Engineer: The target is a DUF1090 family protein from Pseudomonadaceae: MKKYALLLAMMFSVPAFADSALCDGNLQQINDFLKTASKNATGVKVNAVHEYVAKAEAAKKAGNYEECVNQSSQALRVIKKPANR

The starting binder is a nanobody: EVQLVESGGGVVQPGRSLRLSCAASGFNISVYGQHWVRQAPGKGLEWIGNIDDEGDTNYNPSLKSLVTISRDDSTNTLYLQMNSLRAEDTAIYYCARIGPDPDAEPDSYKISWGKGTLVTVSS

Predicted complex (target, then binder):
Amino acid sequence: MKKYALLLAMMFSVPAFADSALCDGNLQQINDFLKTASKNATGVKVNAVHEYVAKAEAAKKAGNYEECVNQSSQALRVIKKPANR
Amino acid sequence: EVQLVESGGGVVQPGRSLRLSCAASGFNISVYGQHWVRQAPGKGLEWIGNIDDEGDTNYNPSLKSLVTISRDDSTNTLYLQMNSLRAEDTAIYYCARIGPDPDAEPDSYKISWGKGTLVTVSS
Repeated sequence: MKKYALLLAMMFSVPAFADSALCDGNLQQINDFLKTASKNATGVKVNAVHEYVAKAEAAKKAGNYEECVNQSSQALRVIKKPANR
Repeated sequence: EVQLVESGGGVVQPGRSLRLSCAASGFNISVYGQHWVRQAPGKGLEWIGNIDDEGDTNYNPSLKSLVTISRDDSTNTLYLQMNSLRAEDTAIYYCARIGPDPDAEPDSYKISWGKGTLVTVSS
């Protein structure tokens, strides 16, 4: 079966495992934001961040680290978006 | 084409310092966040930290006192400075980029990895 041989070759690749570390790093940055902002941040921004985090954590639990990185990167974009202007 | 090439690895004695480089091509490192990750023998991958497009750095709390991430925009190069190296810092060190995929949908991010550079801390 050619597909199994190709999957084996892709399993020698580091990128799939390495994506988990980027997923974890993104989530840590978001968690640090939520700890410091939970008191004074706007509820709309915090709610949007929580929505992306929920999707990222679900993807991580499913082993989909690429999707975890995508969703957590969306959260970080919201965090860095200027609140005024 | 996005490429990331790490260098500066080698064998160093405990207590010494070492600076790793990641030469980037195909994109401008001042526009996208850059990350360092490592993998020790027989262990999982560990996020070290990043530097974002605004130059702000974030670190794994367990490594924060040992490492410094910086960049040189004129040479398009990312750096990892490691101080007071220990045997447990023996690992393959990788740099990575997370950025928008210009050939994909607007909310899609693409991950690009370097090849890794080996650091061995041994007396």

Where do they meet?

Analyst: Mostly on the target's helices. The binder's framework, including L45, W47 and W113, covers a stretch from target V14 to Q29. CDR2 reaches target Q29 and K80, while CDR3 lies against L22 and the helix spanning V69 to R77. Numbering is sequential along each chain, not an antibody scheme. All structures and binding effects here are computed, not measured.

Engineer: Do D to L at position 107 and Y to F at position 109 make the nanobody a weaker binder?

Analyst: No, a stronger one by prediction, and this becomes the baseline. In CDR3, L107 trades a salt bridge with target R77 for packing against it, keeping the backbone hydrogen bond to target Q74. F109 keeps tyrosine's contacts. Leucine may suit arginine's long aliphatic stem, but this step doesn't separate the two substitutions.

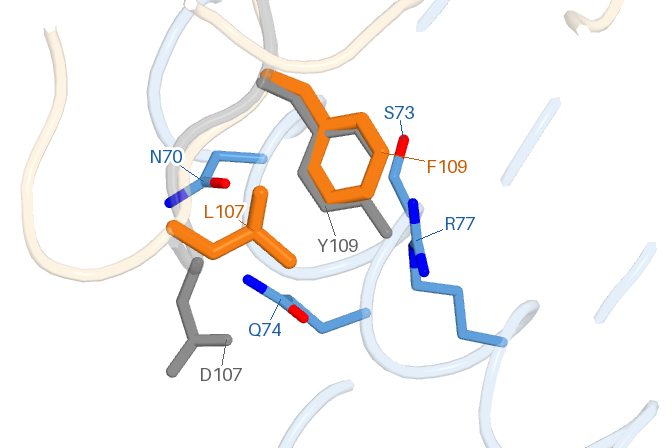
D to L at position 107 and Y to F at position 109, old side chains gray and new orange, with target N70, S73, Q74 and R77 in blue. Throughout, dashed lines are the polar contacts of just the one model drawn; only those that persist from model to model count as bonds in the text.

Engineer: Do N to L at position 50 and I to H at position 111 sacrifice binding strength?

Analyst: Yes, predicted strength falls sharply. N50 in CDR2 only grazes target Q29, while I111 in CDR3 rests against target D19, L22 and V69. The variant cannot be placed reliably, so there are no new contacts to explain the loss.

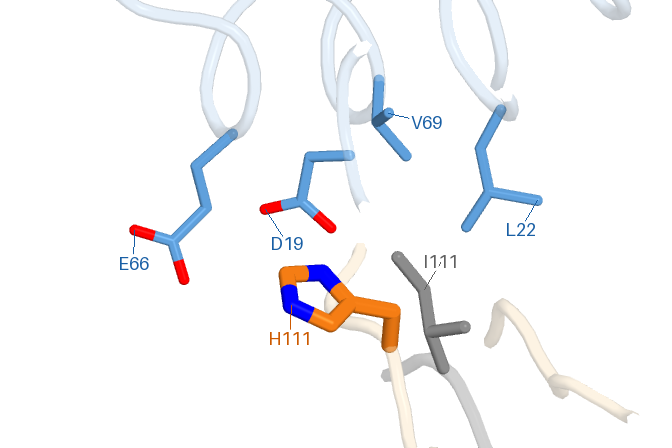
I to H at position 111, with target D19, L22, E66 and V69.

Engineer: Any binding benefit from D to K at position 53, N to K at position 58 and L to D at position 107?

Analyst: None, the set is a predicted liability. In CDR2, position 53 has no stable contact either way, and K58 still touches target Q29 but loses asparagine's hydrogen bond to it. D107 regains the salt bridge to target R77 in place of leucine's packing. Either exchange could be responsible.

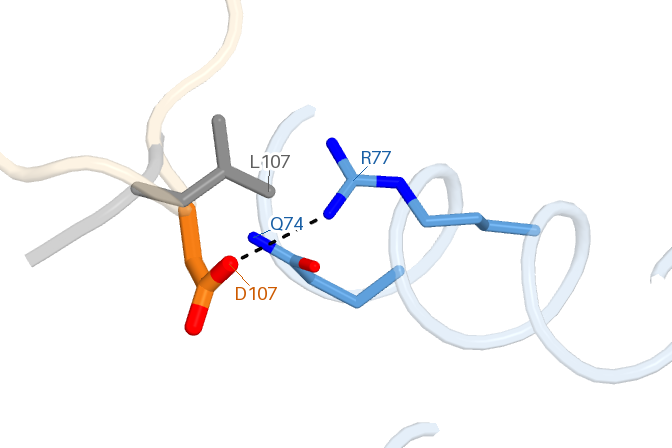
L to D at position 107, with target Q74 and R77 and the old binder overlaid on the new pose.

Engineer: Do I to H at position 98, L to N at position 107 and S to L at position 108 weaken the binder?

Analyst: Yes, it is modelled as far weaker. H98 keeps target V69 and hydrogen-bonds to S73, but leaves L22. Neither N107 nor L108 holds a steady contact, the pose shifts, and binder F109 loses target N70, S73 and Q74. One new bond apparently cannot repay so much lost CDR3 contact.

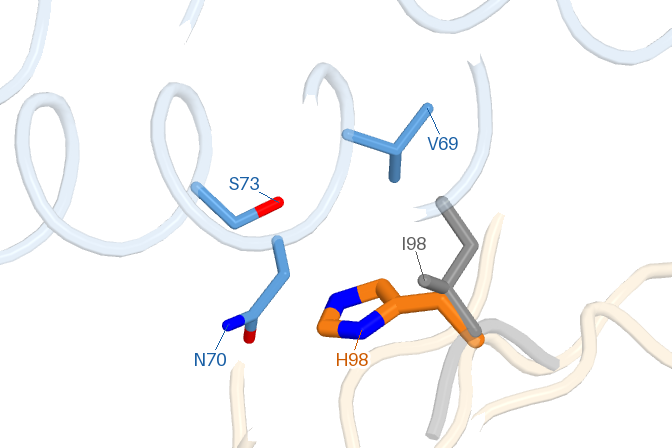
I to H at position 98, with target V69, N70 and S73 and the old binder overlaid on the new pose.

Engineer: Does I to Y at position 98, alone, sacrifice strength?

Analyst: Yes, a great deal in the prediction. Isoleucine bridges target L22 and V69, whereas tyrosine lies against V69, N70 and S73 and hydrogen-bonds to N70. Binder L107 and F109 both lose their backbone hydrogen bonds, suggesting that the larger ring pries the loop off the helix.

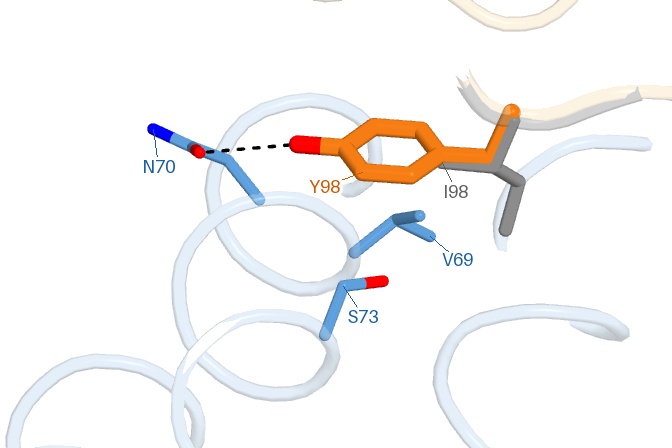
I to Y at position 98, with target V69, N70 and S73 and the old binder overlaid on the new pose.

Engineer: Any benefit from D to I at position 53, F to H at position 109 and I to L at position 111?

Analyst: None, they are a large computed liability. Baseline F109 and I111 both sit against the target, while D53 has no lasting contact. That points toward the CDR3 changes, but without a dependable pose the cause stays open.

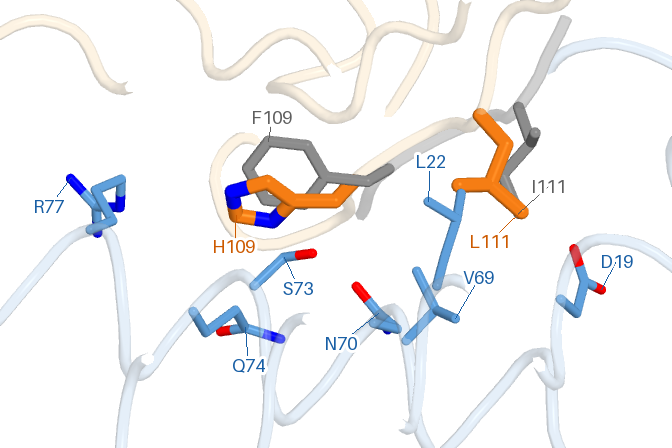
F to H at position 109 and I to L at position 111, with target D19, L22, V69, N70, S73, Q74 and R77.

Engineer: Do D to P at position 52, D to S at position 53 and F to W at position 109 make a weaker binder?

Analyst: Yes, it is expected to be much weaker, and its placement is uncertain. Proline cannot replace D52's salt bridge to target K80, and tryptophan might crowd target S73 and Q74, though neither effect is isolated.

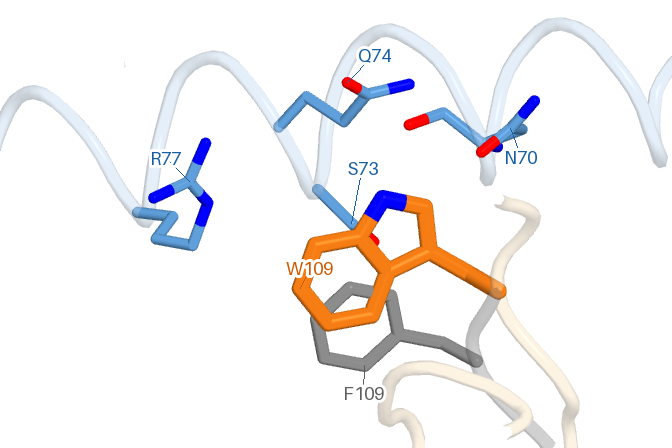
F to W at position 109, with target N70, S73, Q74 and R77.

Engineer: Does F to S at position 109 cost binding strength?

Analyst: Yes, predicted strength drops. The backbone hydrogen bond to target N70 survives, but packing against S73 and Q74 disappears. Serine is probably too small to cover that face of the helix.

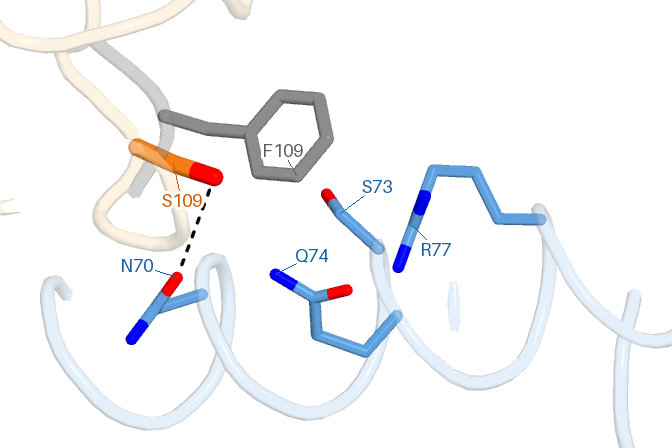
F to S at position 109, with target N70, S73, Q74 and R77.

Engineer: Any binding benefit from I to S at position 111?

Analyst: Yes, a predicted benefit, and S111 joins the baseline. Isoleucine's packing against target D19, L22 and V69 gives way to a hydrogen bond with D19. A small hydroxyl group likely makes a better neighbour for that carboxylate than a branched hydrocarbon does.

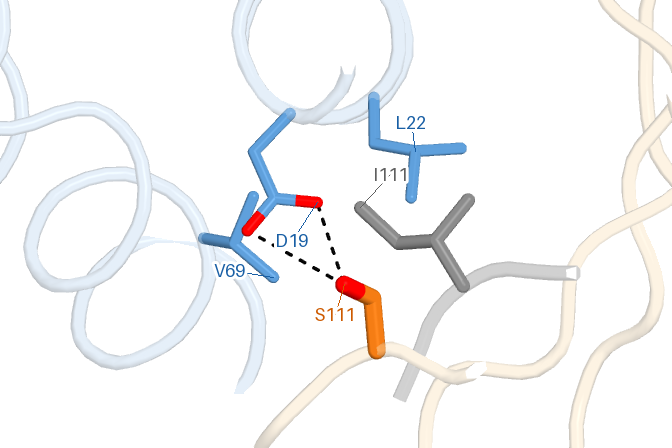
I to S at position 111, with target D19, L22 and V69.

Engineer: Do L to W at position 107 and S to E at position 108 weaken binding?

Analyst: Yes, computed binding is weaker. W107 keeps the backbone bond to target Q74 but no longer lies against R77. E108 touches target N70 without serine's hydrogen bond and brings a negative charge near target E67. Repulsion and lost contacts may both contribute.

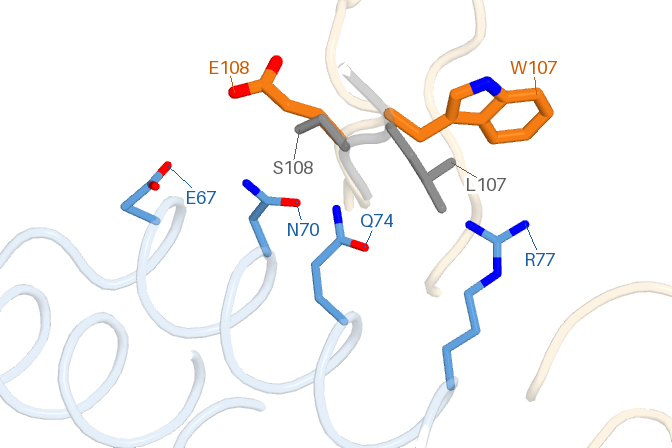
L to W at position 107 and S to E at position 108, with target E67, N70, Q74 and R77.

Engineer: Do E to D at position 54, A to S at position 104 and F to Y at position 109 sacrifice strength?

Analyst: No, modelled strength is roughly preserved, and the baseline stays. Positions 54 in CDR2 and 104 in CDR3 have no stable target contact before or after. Y109 matches phenylalanine's contacts, although binder L107 slips off target R77.

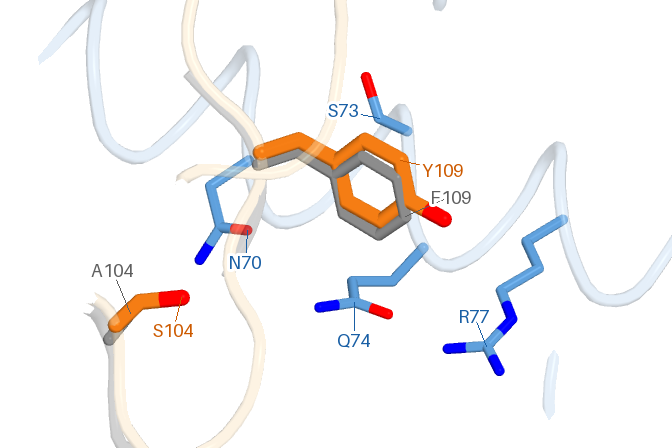
F to Y at position 109 and A to S at position 104, with target N70, S73, Q74 and R77.

Engineer: Any benefit from V to D at position 31, G to S at position 33 and F to Y at position 109?

Analyst: Yes, a computed benefit, and all three enter the baseline. Neither CDR1 position, 31 or 33, engages the target steadily in either form. Y109 retains target N70, S73 and Q74 but loses R77. The contacts don't explain this gain.

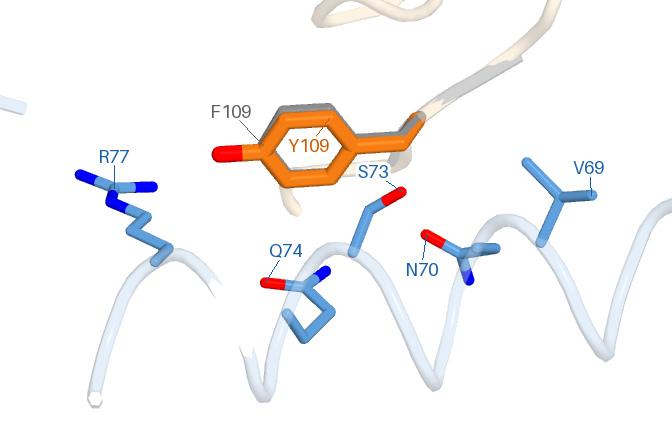
F to Y at position 109, with target V69, N70, S73, Q74 and R77.

Engineer: Do N to H at position 50 and A to W at position 96 make this a weaker binder?

Analyst: Yes, far weaker by prediction, with no trustworthy pose. N50 merely brushes target Q29, but A96, at the base of CDR3, sits against target L22. Tryptophan may not fit there, though this step cannot assign the blame.

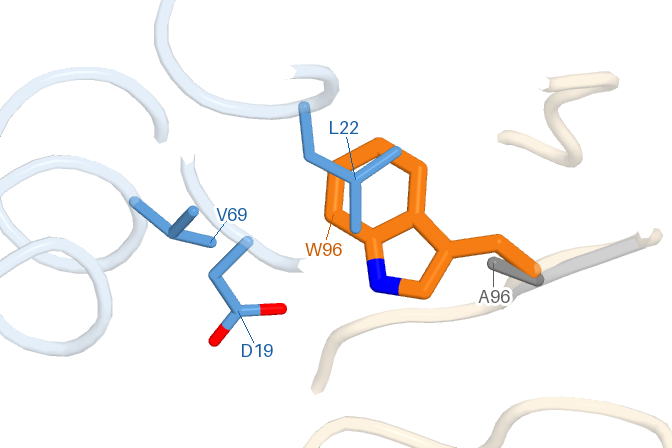
A to W at position 96, overlaid on the earlier design's pose, with target D19, L22 and V69.

Engineer: Do Y to I at position 59 and S to R at position 108 give up strength?

Analyst: No, expected strength is about the same, so the baseline holds. In CDR2, position 59 loses its backbone hydrogen bond to target Q28. R108 exchanges a hydrogen bond with target N70 for packing and adds a salt bridge to target E67. Gains and losses may cancel.

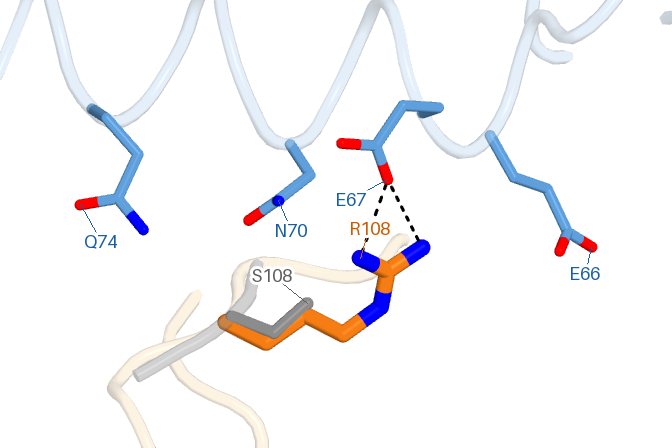
S to R at position 108, with target E66, E67, N70 and Q74.

Engineer: Any benefit from H to F at position 35 and Y to L at position 109?

Analyst: None, the pair is a severe predicted liability. F35 in CDR1 touches target L22, as histidine does. L109 keeps target N70 and S73 and swaps Q74 for R77. Such modest contact changes don't account for the size of the loss.

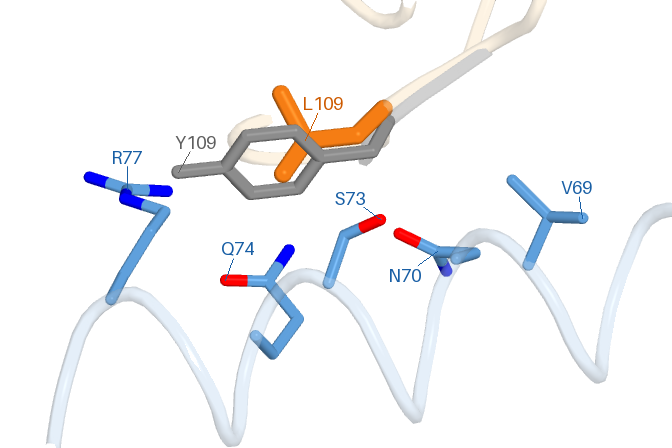
Y to L at position 109, with target V69, N70, S73, Q74 and R77.

Engineer: Do N to T at position 28 and Y to F at position 109 weaken the binder?

Analyst: No, modelled binding is essentially unchanged, and neither is kept. Binder position 28, in CDR1, has no steady contact either way. F109 retains tyrosine's contacts and adds target R77, so the hydroxyl seems dispensable.

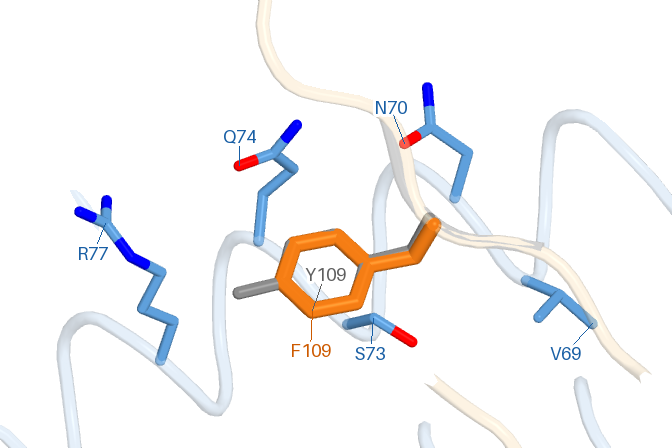
Y to F at position 109, with target V69, N70, S73, Q74 and R77.

Engineer: Which design ranks best overall?

Analyst: The one carrying D31, S33, L107 and S111, with position 109 back at its starting tyrosine. It is predicted to bind far better than the start, with a confidently modelled interface: EVQLVESGGGVVQPGRSLRLSCAASGFNISDYSQHWVRQAPGKGLEWIGNIDDEGDTNYNPSLKSLVTISRDDSTNTLYLQMNSLRAEDTAIYYCARIGPDPDAEPLSYKSSWGKGTLVTVSS

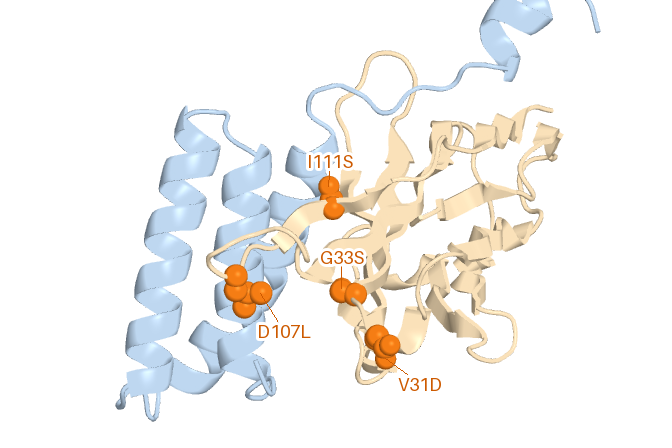
The whole final complex, target pale blue and binder pale orange, with side chains that differ from the start as orange spheres.

Engineer: So what does this target want from a binder?

Analyst: The predictions favor a CDR3 lying close along the helix, with backbone bonds from positions 107 and 109 to target Q74 and N70. They favor isoleucine at 98 against target L22 and V69, phenylalanine or tyrosine at 109, and a small hydrogen-bond donor at 111 facing target D19. From combined substitutions only, they also favor leucine at 107 and keeping H35, D52, N58 and A96. Binder L45, W47, Y94 and W113 supply framework contacts, though no step varies them.

They argue against tyrosine at 98 and serine at 109 and, less certainly, against histidine at 98, bulk at 96 and a negative charge at 108 beside target E67.